The target is a thioesterase domain-containing protein.

Target sequence: MFIASYISQAETALSNFWRTRPLVDDEPIYIARKASCSLHRPLRYDDLARFSVSVNKIGGKSIGFVVAVETGNELAAEVEILWLAVRGDEHDPAPLPEDTRDWLYKYLA

Starting binder sequence: HPPLPDAEIRIDRDGTIRIRFSFVVNDVGLLEALRTVAAYFDALMAEDPDLARRTITLTVFVEEIDGREYLYVDIEIRN

Structure prediction before any mutation:
Amino acid sequence: MFIASYISQAETALSNFWRTRPLVDDEPIYIARKASCSLHRPLRYDDLARFSVSVNKIGGKSIGFVVAVETGNELAAEVEILWLAVRGDEHDPAPLPEDTRDWLYKYLA
Amino acid sequence: HPPLPDAEIRIDRDGTIRIRFSFVVNDVGLLEALRTVAAYFDALMAEDPDLARRTITLTVFVEEIDGREYLYVDIEIRN
């Protein structure tokens, strides 16, 4: 499995995680402002990989996620994604809703 | 795959290789740029076993310089 595929699957894992959040009225839009992928071990084509999402930063207007990619109880890669909460056509930074922030703390690593 | 943009390459004294690709910011998306560079390195690693054994970190971010936004993908290749 290739680095590009890890990034794509990590994005899917994050999307699935995000859909489980509590409903919030008038929610901001979230955009990715920084991301990284660190490859620790090459994976073979047929390896089964597990993608797990955790939160590594809860700012006033930003959220940091880590998607760990594991095979055979080993960490193969990590994908970090930083979101900025924004509003309006100019994407002005906006504070996280309080209920969203409270929920995120349950997954803070 | 679209062609990669110009790259800056530097090698630190400890042998760490640092590469920066610069993209013109449009609505393409930060993660798409990261995936594009990642696909390039997947191909390189398939052809170079020594490269495939190194620790590789790819980072994408936006930086504003003189009122213009630039999208960078930085690669660090360590021993």
């Amino acid at each position: 499995m290739f680095i590009a595929s890890y990034i794509s699957q990590a994005e899917t894992a994050l999307s699935n995680f995000w859909r489980t959040r509590p409903l919030v009225d008038d929610e901001p839009i979230y955009i990715a402002r920084k991301a990284s992928c660190s490859l620790h071990r090459p994976l073979r084509y047929d390896d089964l990989a597990r993608f797990s999402v955790s939160v590594n930063k809860i700012g006033g207007k930003s959220i940091g996620f880590v998607v760990a990619v594991e095979t055979g109880n080993e960490l193969a890669a990590e994908v970090e994604i930083l979101w900025l909460a924004v509003r309006g056509d100019e994407h002005d930074p906006a504070p996280l809703p309080e209920d969203t922030r409270d929920w995120l703390y349950k997954y803070l690593a | 795959h679209p062609p990669l943009p110009d790259a800056e390459i530097r090698i630190d004294r400890d042998g760490t290789i640092r590469i920066r690709f610069s993209f013109v910011v449009n609505d393409v998306g930060l993660l798409e740029a990261l995936r594009t560079v990642a696909a390039y390195f997947d191909a390189l690693m398939a052809e170079d076993p020594d490269l495939a054994r190194r620790t590789i970190t790819l980072t994408v971010f936006v930086e504003e310089i003189d009122g213009r936004e630039y999208l960078y993908v930085d690669i660090e290749i360590r021993n």

All structures and binding outcomes described here were computed from modelled complexes, and none was measured.

Round one introduced Ala52Pro, which was predicted to be tolerated. In the binder's second helix, alanine had only grazed target Pro42, and proline did the same. Binder Leu34 lost its packing against target Ala35 without an evident cost, and the starting design remained the running best.

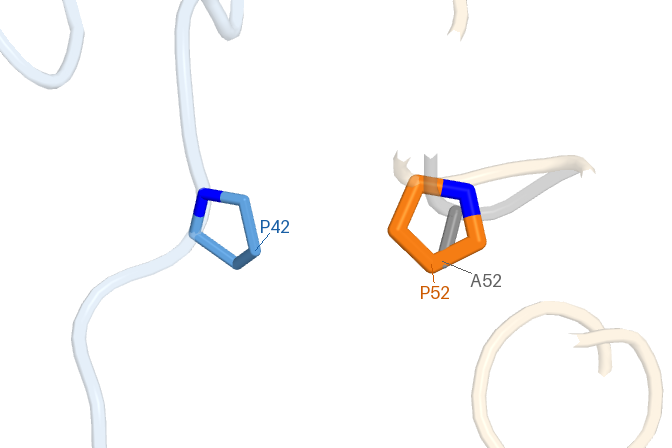
Ala52Pro beside target Pro42, with the old side chain in gray, the new one in orange and target residues in blue. Here and below, any dashes link polar atoms that lie close in one sampled model; only those that persist from model to model count as bonds in the text.

Round two tried Leu58Ile in the binder's third strand and was expected to enhance affinity. Both residues made a backbone hydrogen bond with target Cys37. The new contacts arose in the binder's first helix, where Leu30 reached target Ala35, Leu31 reached target Ile81 and Leu34 reached target Ser36. Isoleucine branches at its beta carbon, a shape that suits strands, and it may have helped seat the strand and helix together. The replacement entered the running best.

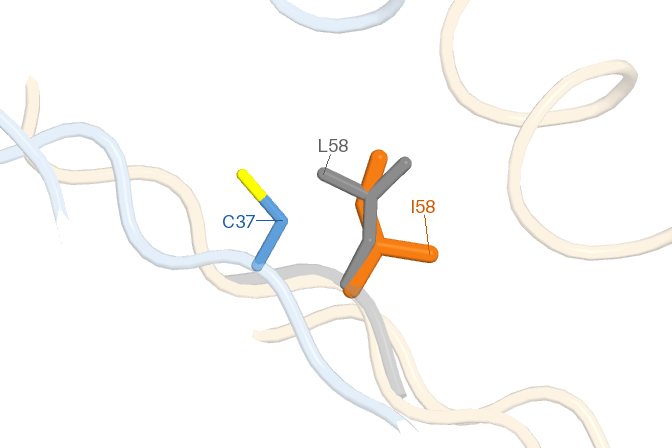
Leu58Ile with target Cys37.

Asp42Asn/Arg54Leu/Thr57Asn, in round three, left predicted affinity essentially unchanged. In the first helix, binder Asp42 had packed against target Phe2 and Ile3 and hydrogen-bonded to the backbone of Ile3 and Ala4. Asparagine instead bonded to the backbone of target Leu43 and lay against Ile3, Tyr6 and Pro42, while binder Ala38 and Met45 also shifted partners. Binder loop residue 54 remained peripheral, and strand residue 57 kept its hydrogen bond to target Ser38 but lost the packing there. Gains and losses may have balanced in this altered pose, and none of the replacements was kept.

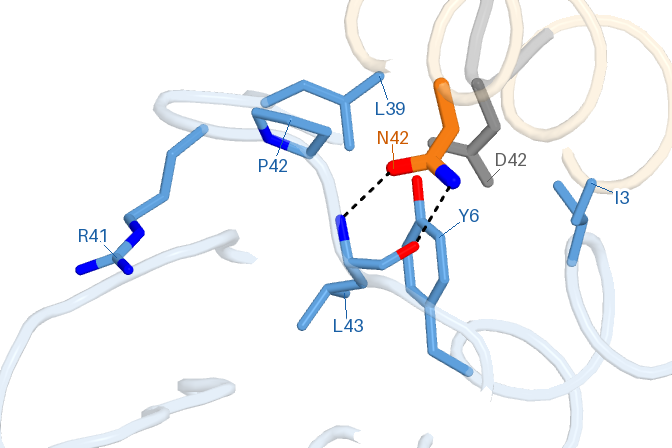
Asp42Asn, with the old binder laid onto the new pose, among target Ile3, Tyr6, Leu39, Arg41, Pro42 and Leu43.

In round four, Ile58Thr was predicted to be damaging. The backbone bond to target Cys37 survived, but binder Asp42 lost its hydrogen bond to the backbone of target Ala4. Threonine is beta-branched like isoleucine, yet smaller and polar, which suggests that branching alone was insufficient and that hydrophobic bulk also mattered. Ile58 stayed.

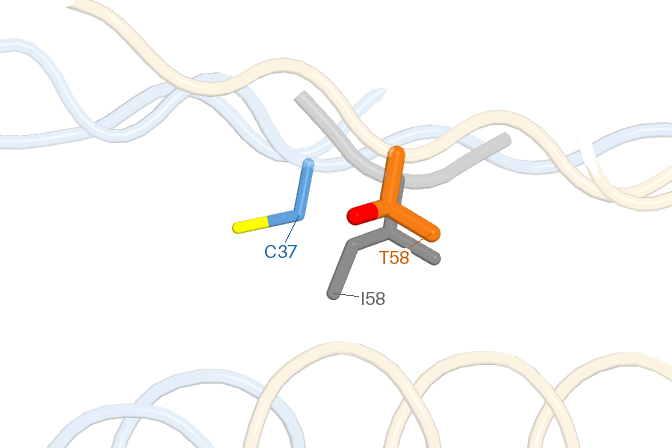
Ile58Thr with target Cys37.

Leu30Val followed in round five and was predicted to be advantageous. From the binder's first helix, valine packed against the same target strand segment as leucine had: Ala32, Arg33, Lys34 and Ala35. The contacts therefore did not explain the gain, though a shorter hydrophobic side chain may have fitted more comfortably against the strand. Val30 was carried forward.

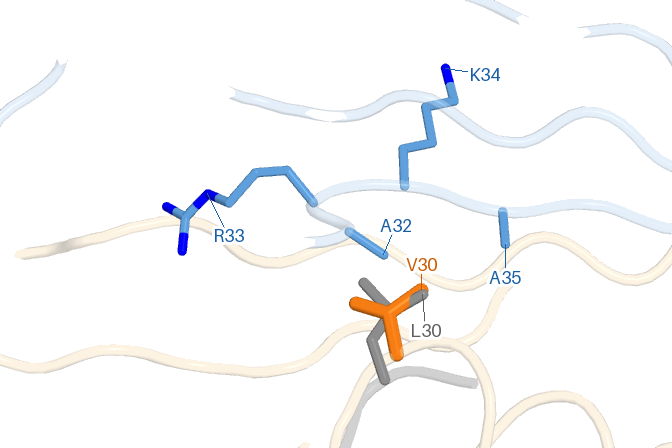
Leu30Val against target Ala32, Arg33, Lys34 and Ala35.

Round six changed the neighboring helix position with Leu31Met, which was predicted to be tolerated. Methionine preserved leucine's packing against target Glu11, Ala32, Ala35 and Ile81. The two side chains are nonpolar and similar in volume, so either could plausibly fill this space between the target's helix and sheet. The running best retained leucine.

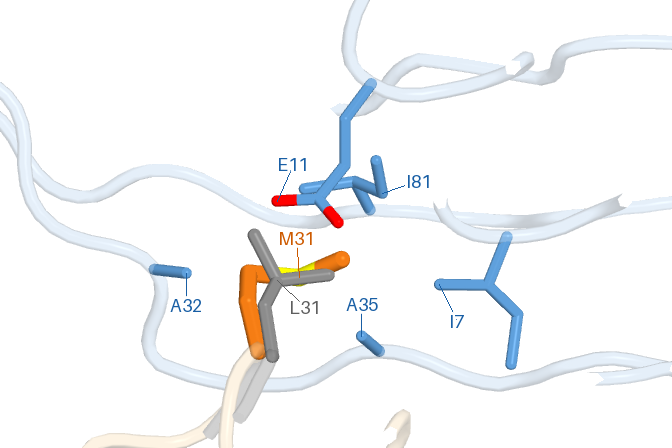
Leu31Met among target Ile7, Glu11, Ala32, Ala35 and Ile81.

With Ile56Val in round seven, expected affinity stayed about level. This residue in the binder's third strand hydrogen-bonded to target Leu39 through the backbone both before and after. Valine retains the branched, nonpolar character of isoleucine, and the missing carbon apparently contributed little. The replacement was not adopted.

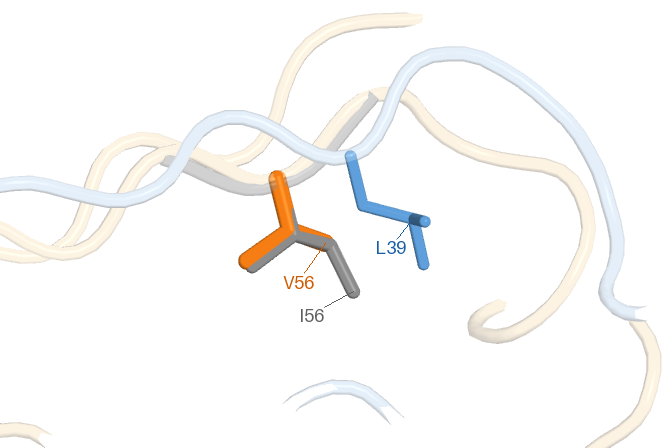
Ile56Val with target Leu39.

Round eight combined Val30Asp/Leu34Ile/Ile56Tyr and was expected to reduce affinity sharply. No reliable bound arrangement emerged, so the new contacts could not be read. Previously, binder Val30 had covered target residues 32 to 35, Leu34 had packed against target Ile7, Ala35 and Ser36, and Ile56 had paired with target Leu39. Burying a charged aspartate, placing a beta-branched residue at helix position 34 or crowding the strand with tyrosine could each have been costly. Their effects could not be separated, and all were discarded.

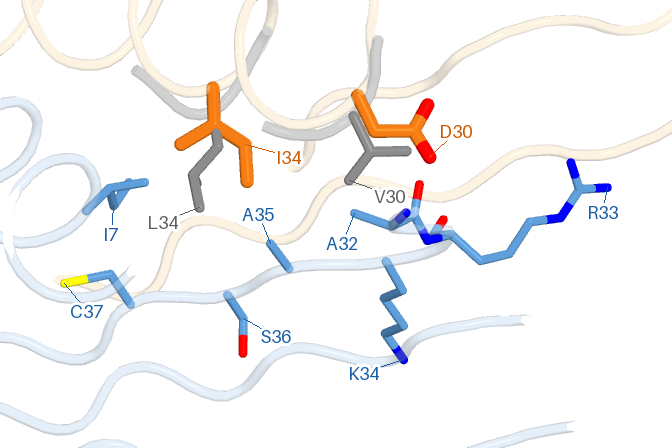
Leu34Ile and Val30Asp with target Ile7, Ala32, Arg33, Lys34, Ala35, Ser36 and Cys37.

Round nine brought Asn26Asp/Thr55Arg/Tyr70His, a set predicted to be advantageous. Binder positions 26, in a loop, and 70, in the fourth strand, had no lasting contact with the target in either form. Arg55 in the third strand only brushed target Leu39 and His40, as threonine had, and binder Met45 lost its packing against Leu39. These contacts offered no explanation. An effect on the binder's own fold or surface charge was possible, but no single replacement could be credited. All three joined the running best.

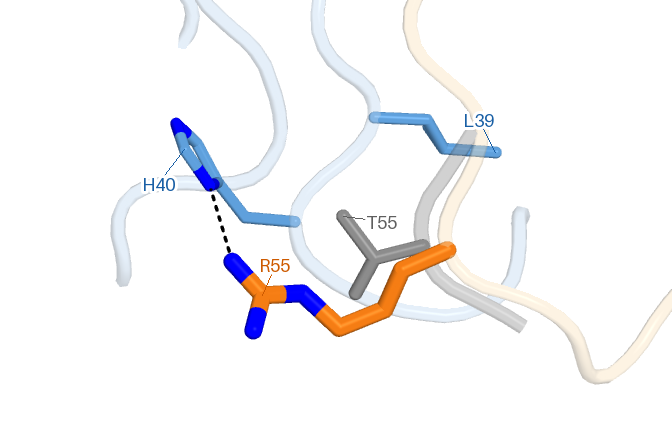
Thr55Arg near target Leu39 and His40.

Asp27Ser/Leu31Met/Met45Arg, in round ten, was predicted to be tolerated. Binder loop position 27 stayed clear of the target, and Met31 again reproduced leucine's contacts. In the first helix, Arg45 packed against target Ile3 as methionine had, perhaps because arginine carries its charge at the end of a nonpolar stem. Binder Ile56 gained packing against target Leu39, but with no overall benefit the set was left behind.

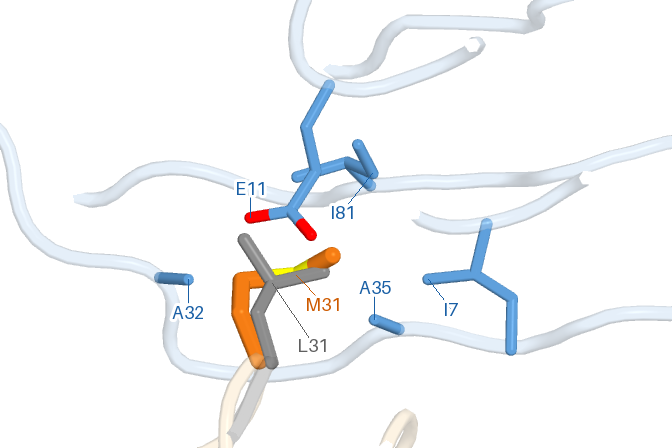
Leu31Met, one of this round's replacements, among target Ile7, Glu11, Ala32, Ala35 and Ile81.

Round eleven applied Leu31Met alone to the updated running best, and predicted affinity hardly moved. Target Glu11, Ala32, Ala35 and Ile81 remained its packing partners. This reinforced the impression that the site accepted either medium-sized hydrophobic residue, and Leu31 stayed in place.

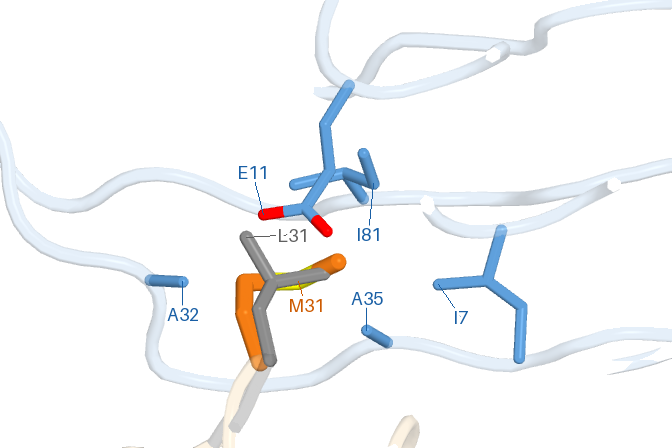
Leu31Met with target Ile7, Glu11, Ala32, Ala35 and Ile81.

In round twelve, Ile11Val was predicted to be neutral. Neither side chain made steady contact with the target from this position in the binder's first strand. A conservative change away from the interface presumably disturbed little, and the running best was unchanged.

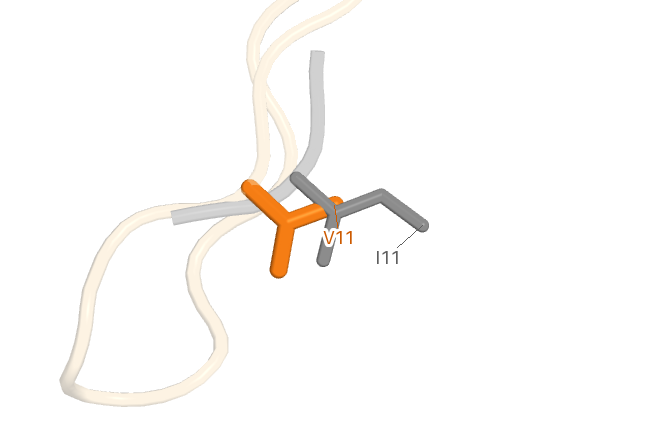
Ile11Val, with no target residue close enough to be drawn.

Ala38Phe/Val62Trp/Glu63Gln came in round thirteen and was predicted to be severely damaging. Binder Ala38, in the first helix, had sat against target Ile3 and Ala4, and phenylalanine extended that packing to Ile7. In the third strand, Trp62 still packed against target Arg33 but lacked valine's backbone hydrogen bond to it, while Gln63 lost glutamate's faint contact with the same residue. Binder Leu31 also left target Ala32, although binder Ile56 gained packing against target Leu39. The large rings may have pushed the partners out of their close fit, an example of how added contacts can accompany a poorer prediction. The set was dropped.

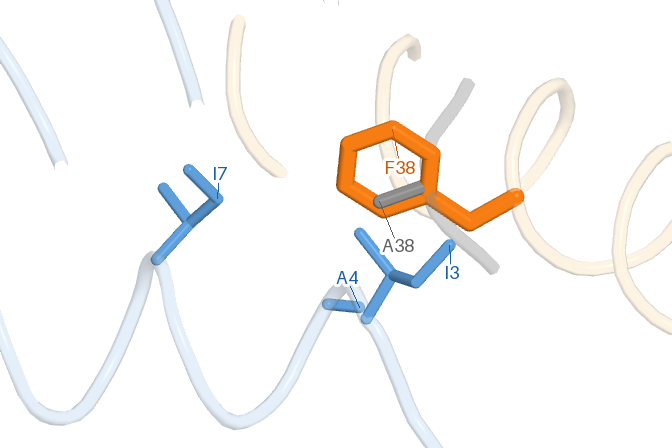
Ala38Phe against target Ile3, Ala4 and Ile7.

Round fourteen tested Ala39Glu/Ala52Leu/Val60Pro, which was expected to reduce affinity greatly. Binder Glu39 and Leu52 packed against target Met1 and Pro42 respectively, which the alanines in those helices had only skimmed. In the third strand, Pro60 still touched target Ala35, but valine's backbone hydrogen bond to it was gone. Binder Leu31 and Leu34 also lost Ala35, and Leu34 lost target Ser36. Proline has no backbone amide hydrogen to donate, making broken strand pairing a likely cause, although it was not tested alone. Nothing was retained.

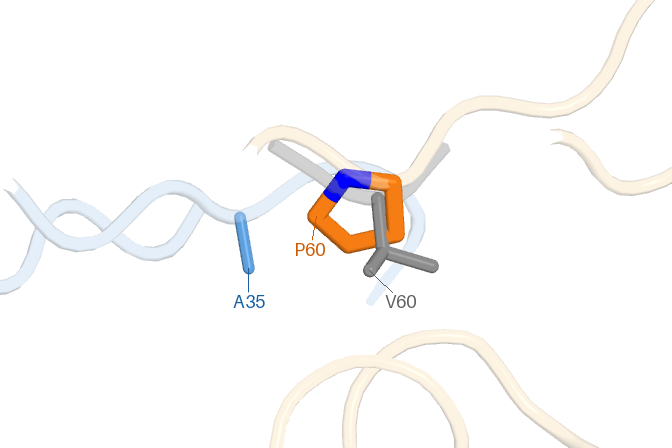
Val60Pro with target Ala35.

In round fifteen, Ala52Trp/Arg55Gln/Val60Glu was predicted to be highly damaging. The complex could not be modelled with confidence, leaving only the old contacts as clues. Binder Ala52 and Arg55 had lain at the margin, near target Pro42 and near Leu39 and His40 respectively, whereas Val60 had paired with target Ala35. Glutamate can form that backbone bond, but it may have brought a charge into a largely nonpolar region. The bulky tryptophan could also have contributed, and the running best stood.

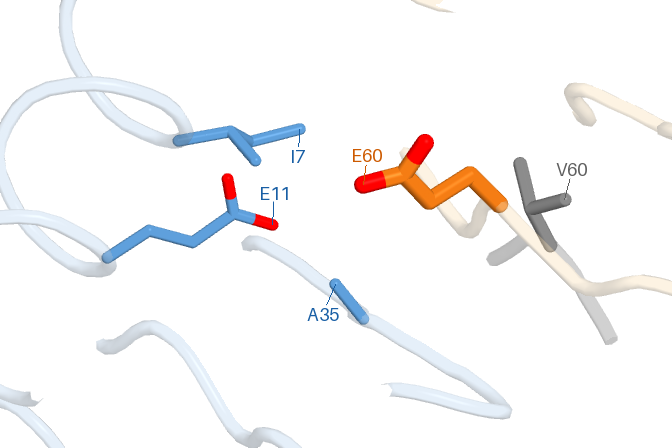
Val60Glu with target Ile7, Glu11 and Ala35.

Round sixteen made Arg35Gln/Ala38Pro/Glu69Tyr, which was expected to reduce affinity by a wide margin. Binder Arg35, in the first helix, had packed against target Ile7 and Glu11 and formed a salt bridge with the latter, while glutamine merely grazed target Ala4 and Ser8. In the fourth strand, binder Glu69 had formed a salt bridge with target Arg33, while tyrosine only brushed target His91. Binder Pro38 kept alanine's contacts with target Ile3 and Ala4, but proline tends to distort a helix. Binder Leu31 and Thr57 lost packing against target Ala35 and Ser38 respectively, and binder Ile58 gained target Ile3. Lost charge pairing and helix strain could both have played a part, and the set was rejected.

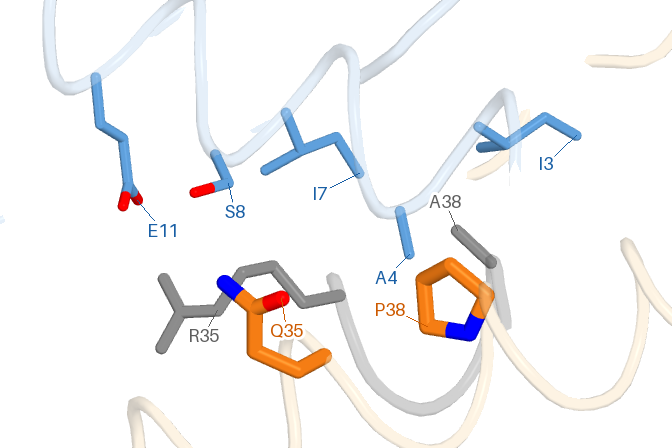
Arg35Gln and Ala38Pro with target Ile3, Ala4, Ile7, Ser8 and Glu11.

The best design overall was the one from round nine, carrying Asn26Asp/Leu30Val/Thr55Arg/Leu58Ile/Tyr70His. Its interface was modelled with confidence, and its predicted affinity was far better than that of the starting design.

Final binder sequence: HPPLPDAEIRIDRDGTIRIRFSFVVDDVGVLEALRTVAAYFDALMAEDPDLARRRITITVFVEEIDGREHLYVDIEIRN

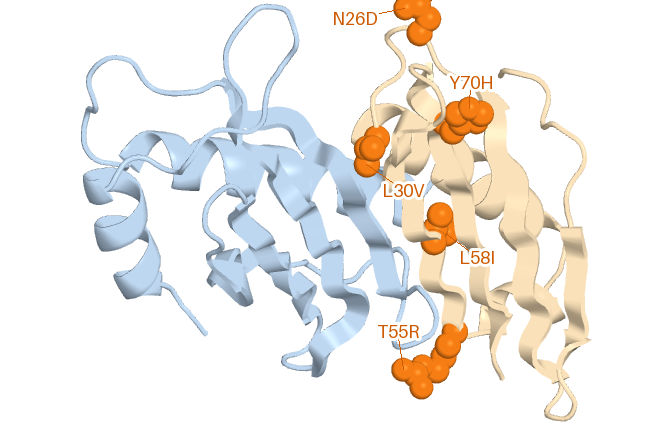
The whole final complex, with the target in pale blue, the binder in pale orange and side chains that differ from the start as orange spheres.

For this target, the predictions favored a binder that paired a strand with the edge of the target's sheet and packed a helix alongside. Binder residues 56, 58, 60 and 62 made backbone hydrogen bonds with target Leu39, Cys37, Ala35 and Arg33 respectively, and branched hydrophobic side chains suited them: isoleucine or valine at 56, isoleucine over leucine or threonine at 58, and valine at 60 and 62. Between them, binder Thr57 hydrogen-bonded to target Ser38, and Thr59 and Phe61 packed against target Lys34.

On the binder's helix, the predictions favored valine over leucine at 30 and accepted leucine or methionine at 31. The best design also kept Leu34 against target Ile7, Ala35 and Ser36, and a small alanine at 38 against target Ile3 and Ala4. Binder Asp42 bonded to the backbone of the target's first four residues, though a set containing asparagine there was tolerated in a shifted pose. Salt bridges from binder Arg35 to target Glu11 and from binder Glu69 to target Arg33 completed the interface.

The predictions argued against polar threonine at binder position 58. With less certainty, because these changes came in combinations, they also argued against acidic residues at 30 or 60, large rings at 38, 56 or 62, proline in the pairing strand or the middle of the contacting helix, and removal of the salt bridges.